Variants of an antibody Fv modelled against a DUF4168 domain-containing protein

The target was a DUF4168 domain-containing protein from the Bacteroidota/Chlorobiota group: MLLLVAAVSVTVASAQSNPSASLAPAPQQPVTIKPKMKLADVKAVANFIQGVELRGTEVDAYLDTRKVLMDASEAATKASKKDEDVVSVEMRLDQAQNLFTLMQRGSLKGAEAEKWREIVQSLQDAVKAEQDKKK

The starting Fv, its heavy (H:) and light (L:) chains each numbered sequentially, was: VH: EVQLVQSGAEVKKPGASVKVSCKASGYTFTSFPIHWVRQAPGQGLEWIGGINPYYGSAIYRRKFQGRVTMTADTSTSTVYMELSSLRSEDTAVYYCARLIMVTFDYWGQGTLVTVSS VL: DVQVTQSPSSLSASVGDRVTITCRSSQSISEEQSSYLLSWYLHKPGKAPQLLIYEASKRASGVPDRFSGSGSGTDFTLTISSLQPEDFATYYCMQYGGSQFTFGQGTKVEIK

In silico complex, binder last:
Amino acid sequence: MLLLVAAVSVTVASAQSNPSASLAPAPQQPVTIKPKMKLADVKAVANFIQGVELRGTEVDAYLDTRKVLMDASEAATKASKKDEDVVSVEMRLDQAQNLFTLMQRGSLKGAEAEKWREIVQSLQDAVKAEQDKKK
Amino acid sequence: EVQLVQSGAEVKKPGASVKVSCKASGYTFTSFPIHWVRQAPGQGLEWIGGINPYYGSAIYRRKFQGRVTMTADTSTSTVYMELSSLRSEDTAVYYCARLIMVTFDYWGQGTLVTVSS
Amino acid sequence: DVQVTQSPSSLSASVGDRVTITCRSSQSISEEQSSYLLSWYLHKPGKAPQLLIYEASKRASGVPDRFSGSGSGTDFTLTISSLQPEDFATYYCMQYGGSQFTFGQGTKVEIK
Repeated sequence: MLLLVAAVSVTVASAQSNPSASLAPAPQQPVTIKPKMKLADVKAVANFIQGVELRGTEVDAYLDTRKVLMDASEAATKASKKDEDVVSVEMRLDQAQNLFTLMQRGSLKGAEAEKWREIVQSLQDAVKAEQDKKK
Repeated sequence: EVQLVQSGAEVKKPGASVKVSCKASGYTFTSFPIHWVRQAPGQGLEWIGGINPYYGSAIYRRKFQGRVTMTADTSTSTVYMELSSLRSEDTAVYYCARLIMVTFDYWGQGTLVTVSS
Repeated sequence: DVQVTQSPSSLSASVGDRVTITCRSSQSISEEQSSYLLSWYLHKPGKAPQLLIYEASKRASGVPDRFSGSGSGTDFTLTISSLQPEDFATYYCMQYGGSQFTFGQGTKVEIK
């Protein structure tokens, strides 16, 4: 007798609403965006934010944001992408906002200015695209 | 139709605490930080702090560090700001506001907190 | 600490006038970063503040074309090209920097 195990644990998060499952609203999905940037820029911004001073309450947000960038870099490298290739980096909207504020805190050398501007523009373009979908 | 609806006006004595609520609707609560800004009579806007409800983590303006606590309840999509050791200069209208990037795009209606003997 | 100073503190103008408000930040940041960090708000007594301009020059949704923002570095300007009766309000710039949000002291615009 073979039991078919369908779509795995994706619905596990809804278990928290047991007593009122039939009447409970579905858990809200985080808003995500997909900024596009060169693979080299994903690596560069991940390294840049390592130098940023953090308050203790910001550590979890920082580590998650860095992980998103590192995971995107690893996936692209496994897919044989080159540093000049543009990749989509999926992140939550709050992570994009956190990344932007982390980038503001770091010291910016003149040679880094154009790259910094390009990365920020990619974040802003992705945020705007998501906001425009609601219209 | 993003809305931030705040709790009603409060009258407090010096030394007491006040807890103001801000209920969010019309958007994904955990995707946007909520910040608090106040305006004392005859004064400009003053930023107090904010909370990221995804993590439950807050940042506070140094002036308020140690007197303010912000919390979030994701089950009710509500943020709370508690200000302790109230003084007469804490009399103000308190606003919650939704953060996107580094701007406040939607604001609550305001909550008047009056601190008087 | 970041200081943000607006000029003028108040002004009186007639309907149809061109109004200019300036915002100067004490924050030492690169010009590449500064415009992304500056926004403008309108605040009427008894009402919640309202976002007008973000990223120094971009109008928020629903904001009339008569409002425009410009500037970079430490100096920013809000312009109302033709003042309307509903534009009677106090205007604030705000800058993010040093892990803080800092409002200017406000510019009260009064209709003559």

All structures, and all gains, losses and ties in binding, were computed rather than measured.

Binding after H:Ser31Met was predicted to be weaker than in the starting design. This CDR-H1 serine had rested against target Val31 and hydrogen-bonded to its backbone. Methionine gave up that bond, touched target Pro30, Val31, Arg92 and Leu93, and bonded through its own backbone to target Gln97. The binder shifted, and the distant bond from L:Tyr36 to target Gln121 was lost, suggesting that the longer side chain fitted only at a cost elsewhere.

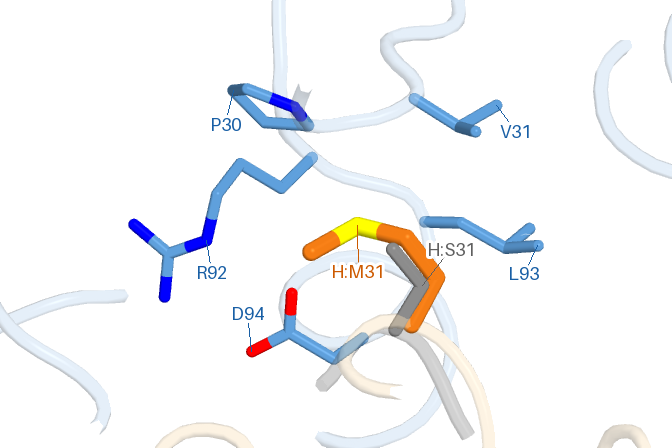
H:Ser31Met beside target Pro30, Val31, Arg92 and Leu93, with the old side chain gray, the new one orange and target residues blue. Here and below, any dashes link polar atoms that lie close in one sampled model; the text counts only contacts that most of the models share.

With L:Leu37Trp in CDR-L1, engagement with the target was expected to be impaired. Tryptophan kept the leucine's contacts with target Phe100 and Gln104, reached Trp116 and added a hydrogen bond to Gln104. However, the binder moved and L:Ser99 lost its bond to target Arg105. Accommodating the large ring may have outweighed the local gains.

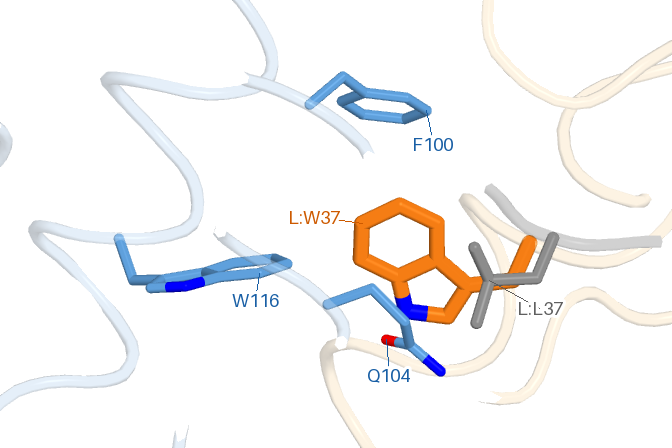
L:Leu37Trp with target Phe100, Gln104 and Trp116.

H:Ile100Asn greatly weakened predicted binding. The CDR-H3 isoleucine had lain against Val127 and Gln131 on a target helix. The mutant could not be placed reliably, so its contacts were unknown, but a polar amide would plausibly be a poor cover for the nonpolar valine.

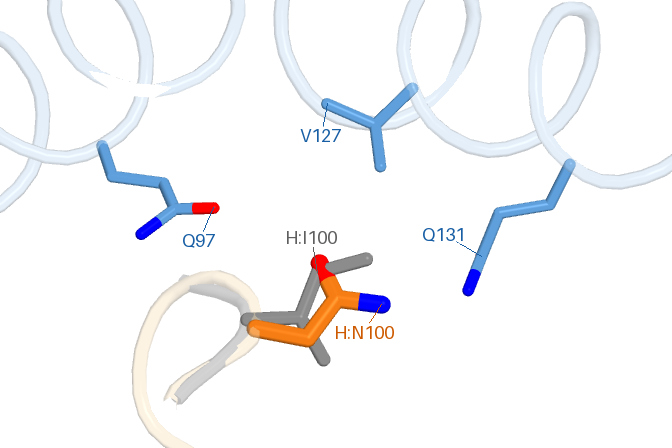
H:Ile100Asn laid onto the starting pose, with target Gln97, Val127 and Gln131.

Binding after H:Ser31Ile was computed to be far weaker, and no dependable binding geometry emerged. Isoleucine lacks the hydroxyl with which serine could bond to the backbone of target Val31. Together with the methionine mutant, this suggested that the position suited a small polar residue better than a larger hydrophobic one.

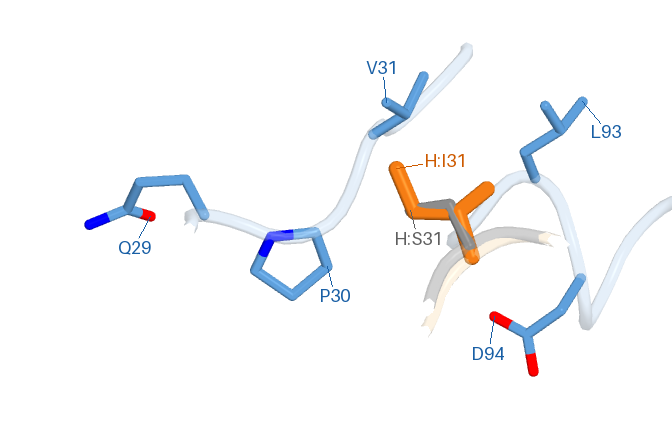
H:Ser31Ile laid onto the starting pose, near target Pro30, Val31 and Leu93.

When the binder took on H:Met101Trp, its modelled engagement was severely impaired. The CDR-H3 methionine had fitted among target Gln97, Phe100 and Gln124, with its backbone bonded to Gln97. The mutant's placement was uncertain; a rigid indole probably could not occupy the space taken by the slender, flexible methionine.

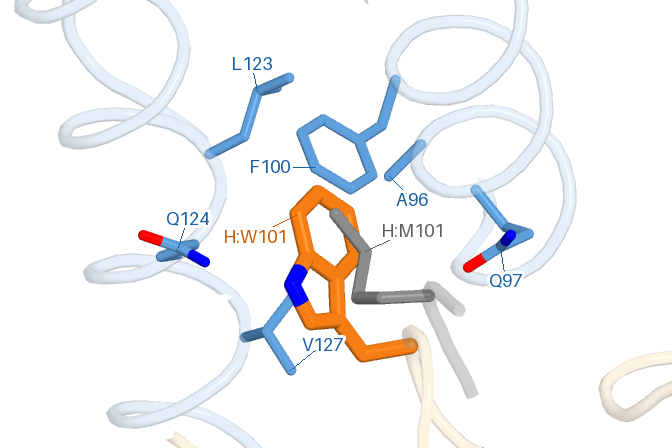
H:Met101Trp among target Gln97, Phe100, Leu123, Gln124 and Val127.

H:Val102Leu strengthened predicted binding, and this mutant replaced the starting design as the incumbent, the base for further changes. Valine at this CDR-H3 position had touched only target Phe100, whereas leucine also reached Thr101 and Gln104. The extra carbon seemed to cover more of the helix face. Meanwhile, H:Ser31 exchanged its contacts with target Val31 for packing against Leu93 and a backbone bond to Gln97, and H:Thr28 came to rest on target Val31.

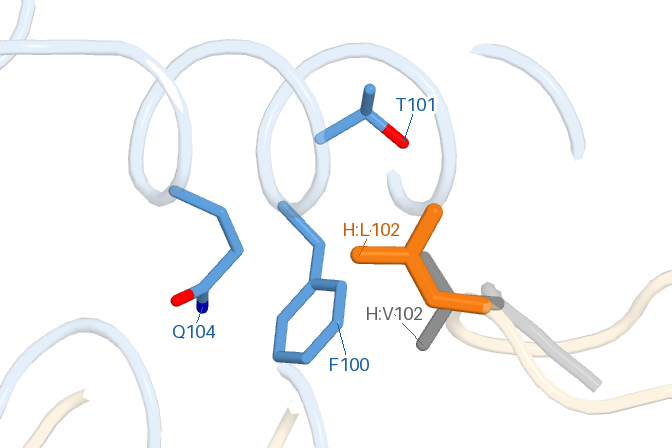
H:Val102Leu with target Phe100, Thr101 and Gln104.

Binding after L:Ser99Asp in CDR-L3 was predicted to be stronger, and the change was carried forward. Serine had hydrogen-bonded to target Arg105 and, through its backbone, to target Arg55. Aspartate instead formed a salt bridge with Arg55. A negative charge near these arginines apparently repaid the loss of those bonds and of another between L:Tyr96 and target Arg105.

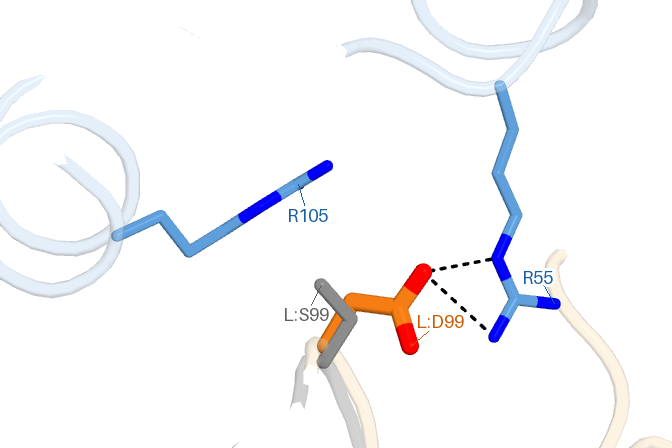
L:Ser99Asp with target Arg55 and Arg105.

With L:Gln33Trp, engagement was expected to be greatly impaired relative to the incumbent. The CDR-L1 glutamine had bonded to the backbone of target Met103 and Gly106 while lying against Leu108 and Trp116. Tryptophan touched target Phe100, Met103, Gln104 and Trp116 but made neither bond. The binder also shifted and lost heavy-chain contacts with target Arg55 and Glu58, so added nonpolar surface appeared to be no substitute for a well-placed amide.

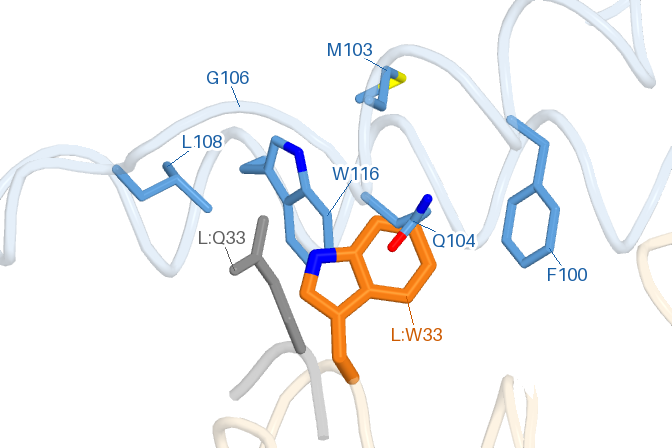
L:Gln33Trp with target Phe100, Met103, Gln104, Gly106, Leu108 and Trp116.

H:Tyr54Arg left predicted binding about the same, and the incumbent was retained. The CDR-H2 tyrosine had contacted target Arg92 and Asp94 and hydrogen-bonded to Arg92. Arginine touched both and formed a salt bridge with Asp94, but brought its positive charge close to Arg92. Attraction and repulsion may have roughly cancelled.

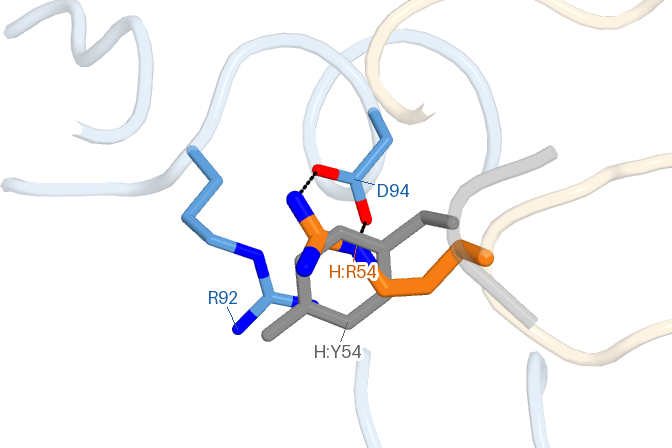
H:Tyr54Arg with target Arg92 and Asp94.

Binding after L:Tyr96Phe was computed to be weaker. This CDR-L3 tyrosine had lain against target Thr101 and Arg105, and without the hydroxyl the ring kept only Thr101. L:Asp99 gained a salt bridge to target Arg105, but H:Ala58, H:Ile59 and H:Tyr60 lost contacts with target Thr57, Glu58 and Arg55, respectively. The hydroxyl may have helped seat this part of the interface, although it made no hydrogen bond to the target in the incumbent.

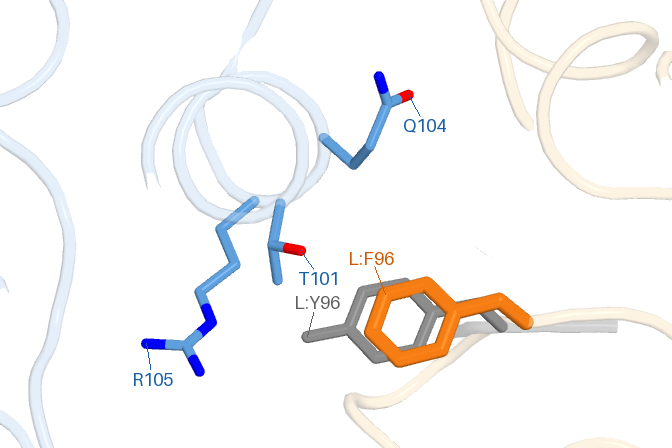
L:Tyr96Phe with target Thr101, Gln104 and Arg105.

When the binder took on H:Ser57Leu, its predicted engagement was sharply impaired. The CDR-H2 serine had sat against target Thr57, which leucine, despite its size, only grazed. The binder was displaced, losing the backbone bond from H:Ala58 to target Thr57 and the packing of H:Tyr55 against target Asp64. Close approach of this loop probably depended on a small residue.

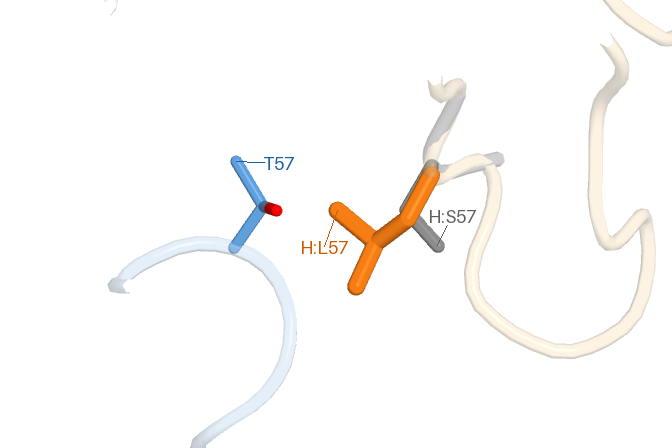
H:Ser57Leu beside target Thr57, with the earlier binder laid onto the mutant's pose.

L:Gln33Leu weakened modelled binding. Leucine kept the contact with target Trp116, but not that with Leu108 or the bonds to the backbone of Met103 and Gly106. Neighbouring L:Glu32 also lost its salt bridge to target Arg117. Because leucine is close to glutamine in size, the result pointed to the missing hydrogen bonds, a deficit shared with the tryptophan mutant.

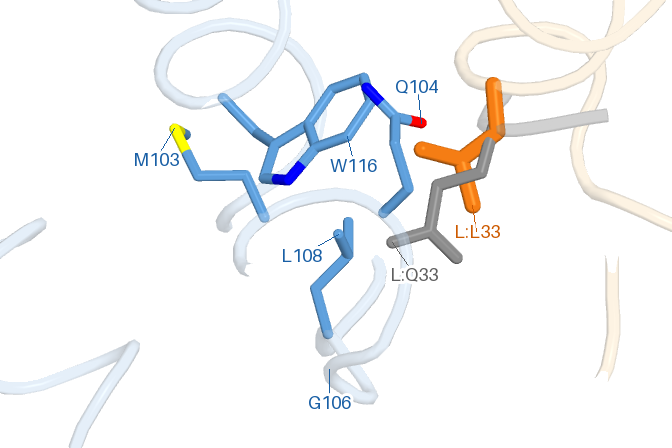
L:Gln33Leu with target Met103, Gly106, Leu108 and Trp116.

Binding after H:Tyr55Glu was predicted to be much weaker. The CDR-H2 tyrosine had covered target Asp60, Ala61 and Asp64 and hydrogen-bonded to Asp64 and Arg92. No trustworthy complex was obtained for the mutant. Glutamate removed the ring and would have placed a negative charge beside two aspartates, either of which could have contributed.

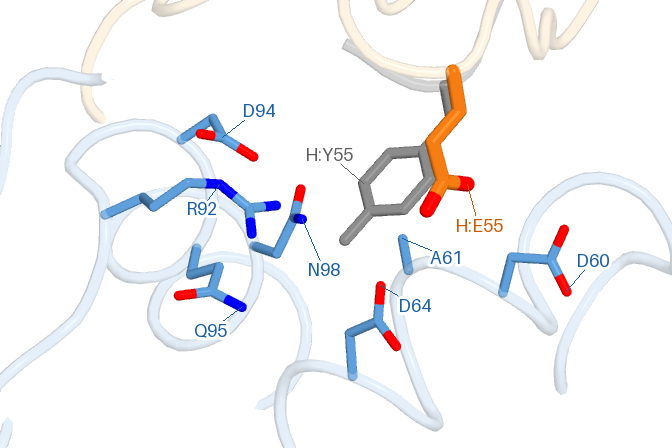
H:Tyr55Glu laid onto the incumbent's pose, with target Asp60, Ala61, Asp64 and Arg92.

With H:Pro33Gln in CDR-H1, engagement was expected to be enhanced, and the mutant became the incumbent. Proline had only brushed target Gln97, and glutamine made no consistent contact with the target, so direct contacts did not explain the gain. Adjacent H:Phe32 newly settled against target Gln97, perhaps because replacing the constrained proline let the loop adjust.

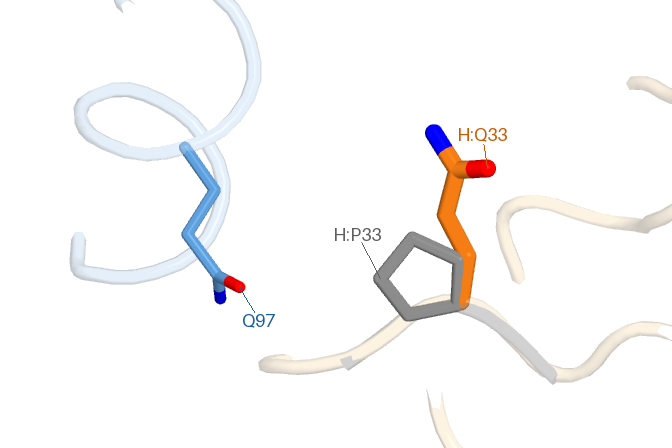
H:Pro33Gln near target Gln97.

H:Thr28Ser left computed binding essentially unchanged and was not adopted. The CDR-H1 threonine had rested on target Gln28 and Val31, whereas serine merely skimmed the target loop from Gln28 to Val31. The packing afforded by the extra methyl group seemed to contribute little.

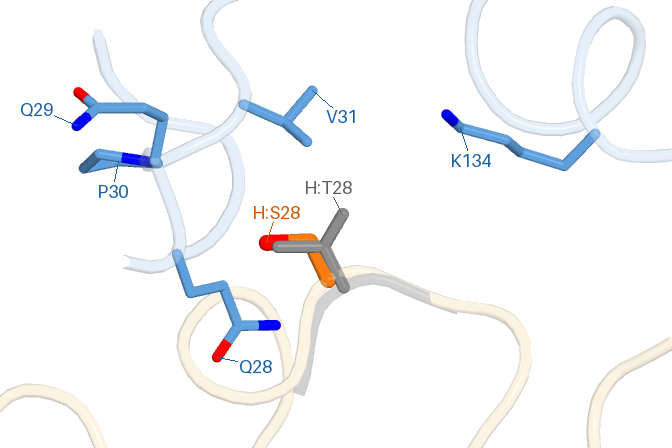
H:Thr28Ser with target Gln28, Gln29, Pro30 and Val31.

Binding after L:Tyr96Gln was predicted to be weaker. In this incumbent, the tyrosine lay against target Thr101 and Arg105 and again hydrogen-bonded to Arg105. Glutamine scarcely reached either residue. Since phenylalanine had also fallen short, the position appeared to benefit from the ring and hydroxyl together.

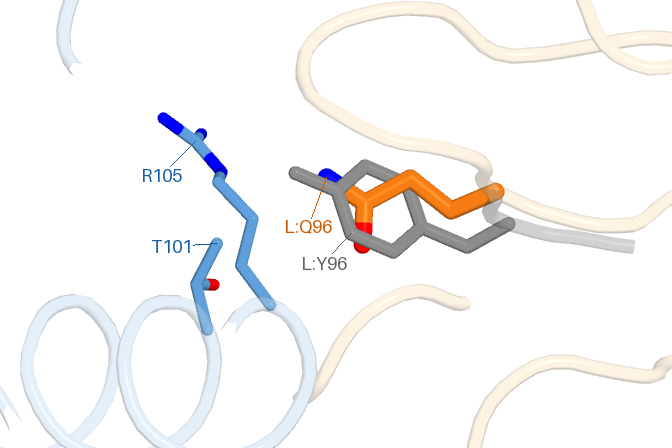
L:Tyr96Gln with target Thr101 and Arg105.

The best design overall carried H:Val102Leu, L:Ser99Asp and H:Pro33Gln, had a confidently modelled interface and ranked far above the start in predicted binding: VH: EVQLVQSGAEVKKPGASVKVSCKASGYTFTSFQIHWVRQAPGQGLEWIGGINPYYGSAIYRRKFQGRVTMTADTSTSTVYMELSSLRSEDTAVYYCARLIMLTFDYWGQGTLVTVSS VL: DVQVTQSPSSLSASVGDRVTITCRSSQSISEEQSSYLLSWYLHKPGKAPQLLIYEASKRASGVPDRFSGSGSGTDFTLTISSLQPEDFATYYCMQYGGDQFTFGQGTKVEIK

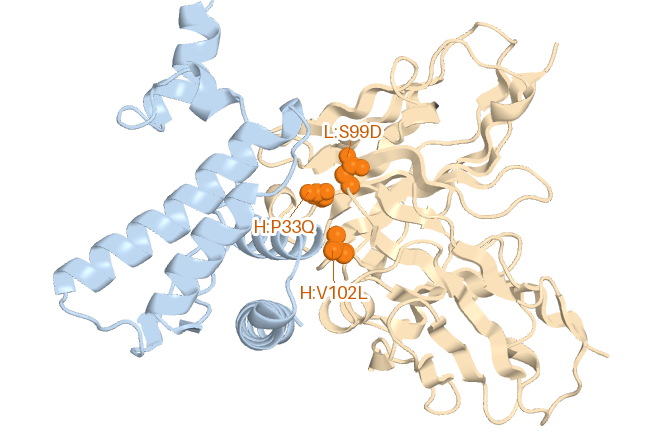
The final complex, with the target pale blue, the binder pale orange and the side chains that differ from the start as orange spheres.

Against this target, the predictions favored aliphatic or flexible hydrophobic CDR-H3 side chains on the helical surface that included Gln97, Phe100, Gln124 and Val127. H:Ile100, H:Met101 and H:Leu102 filled that role, with leucine preferred to the shorter valine. Around them, the models favored tyrosines that could both pack and hydrogen-bond, H:Tyr55 at target Asp60 and Asp64 and L:Tyr96 at target Thr101 and Arg105. They also favored the amide of L:Gln33 against the target backbone and the negative charge of L:Asp99 beside target Arg55. H:Ser31 and H:Ser57 were best left small, and H:Gln33 was preferred to proline, possibly for an indirect effect on its loop. H:Thr28 tolerated serine and H:Tyr54 tolerated arginine, without gain.

The predictions disfavored tryptophan in place of H:Met101, L:Gln33 or L:Leu37, larger hydrophobic residues at H:Ser31 or H:Ser57, and asparagine in place of H:Ile100. They likewise disfavored an acid at H:Tyr55, loss of the L:Gln33 amide, and loss of either the ring or the hydroxyl of L:Tyr96. Added bulk that moved the binder lowered predicted binding, even when the new side chain touched more of the target.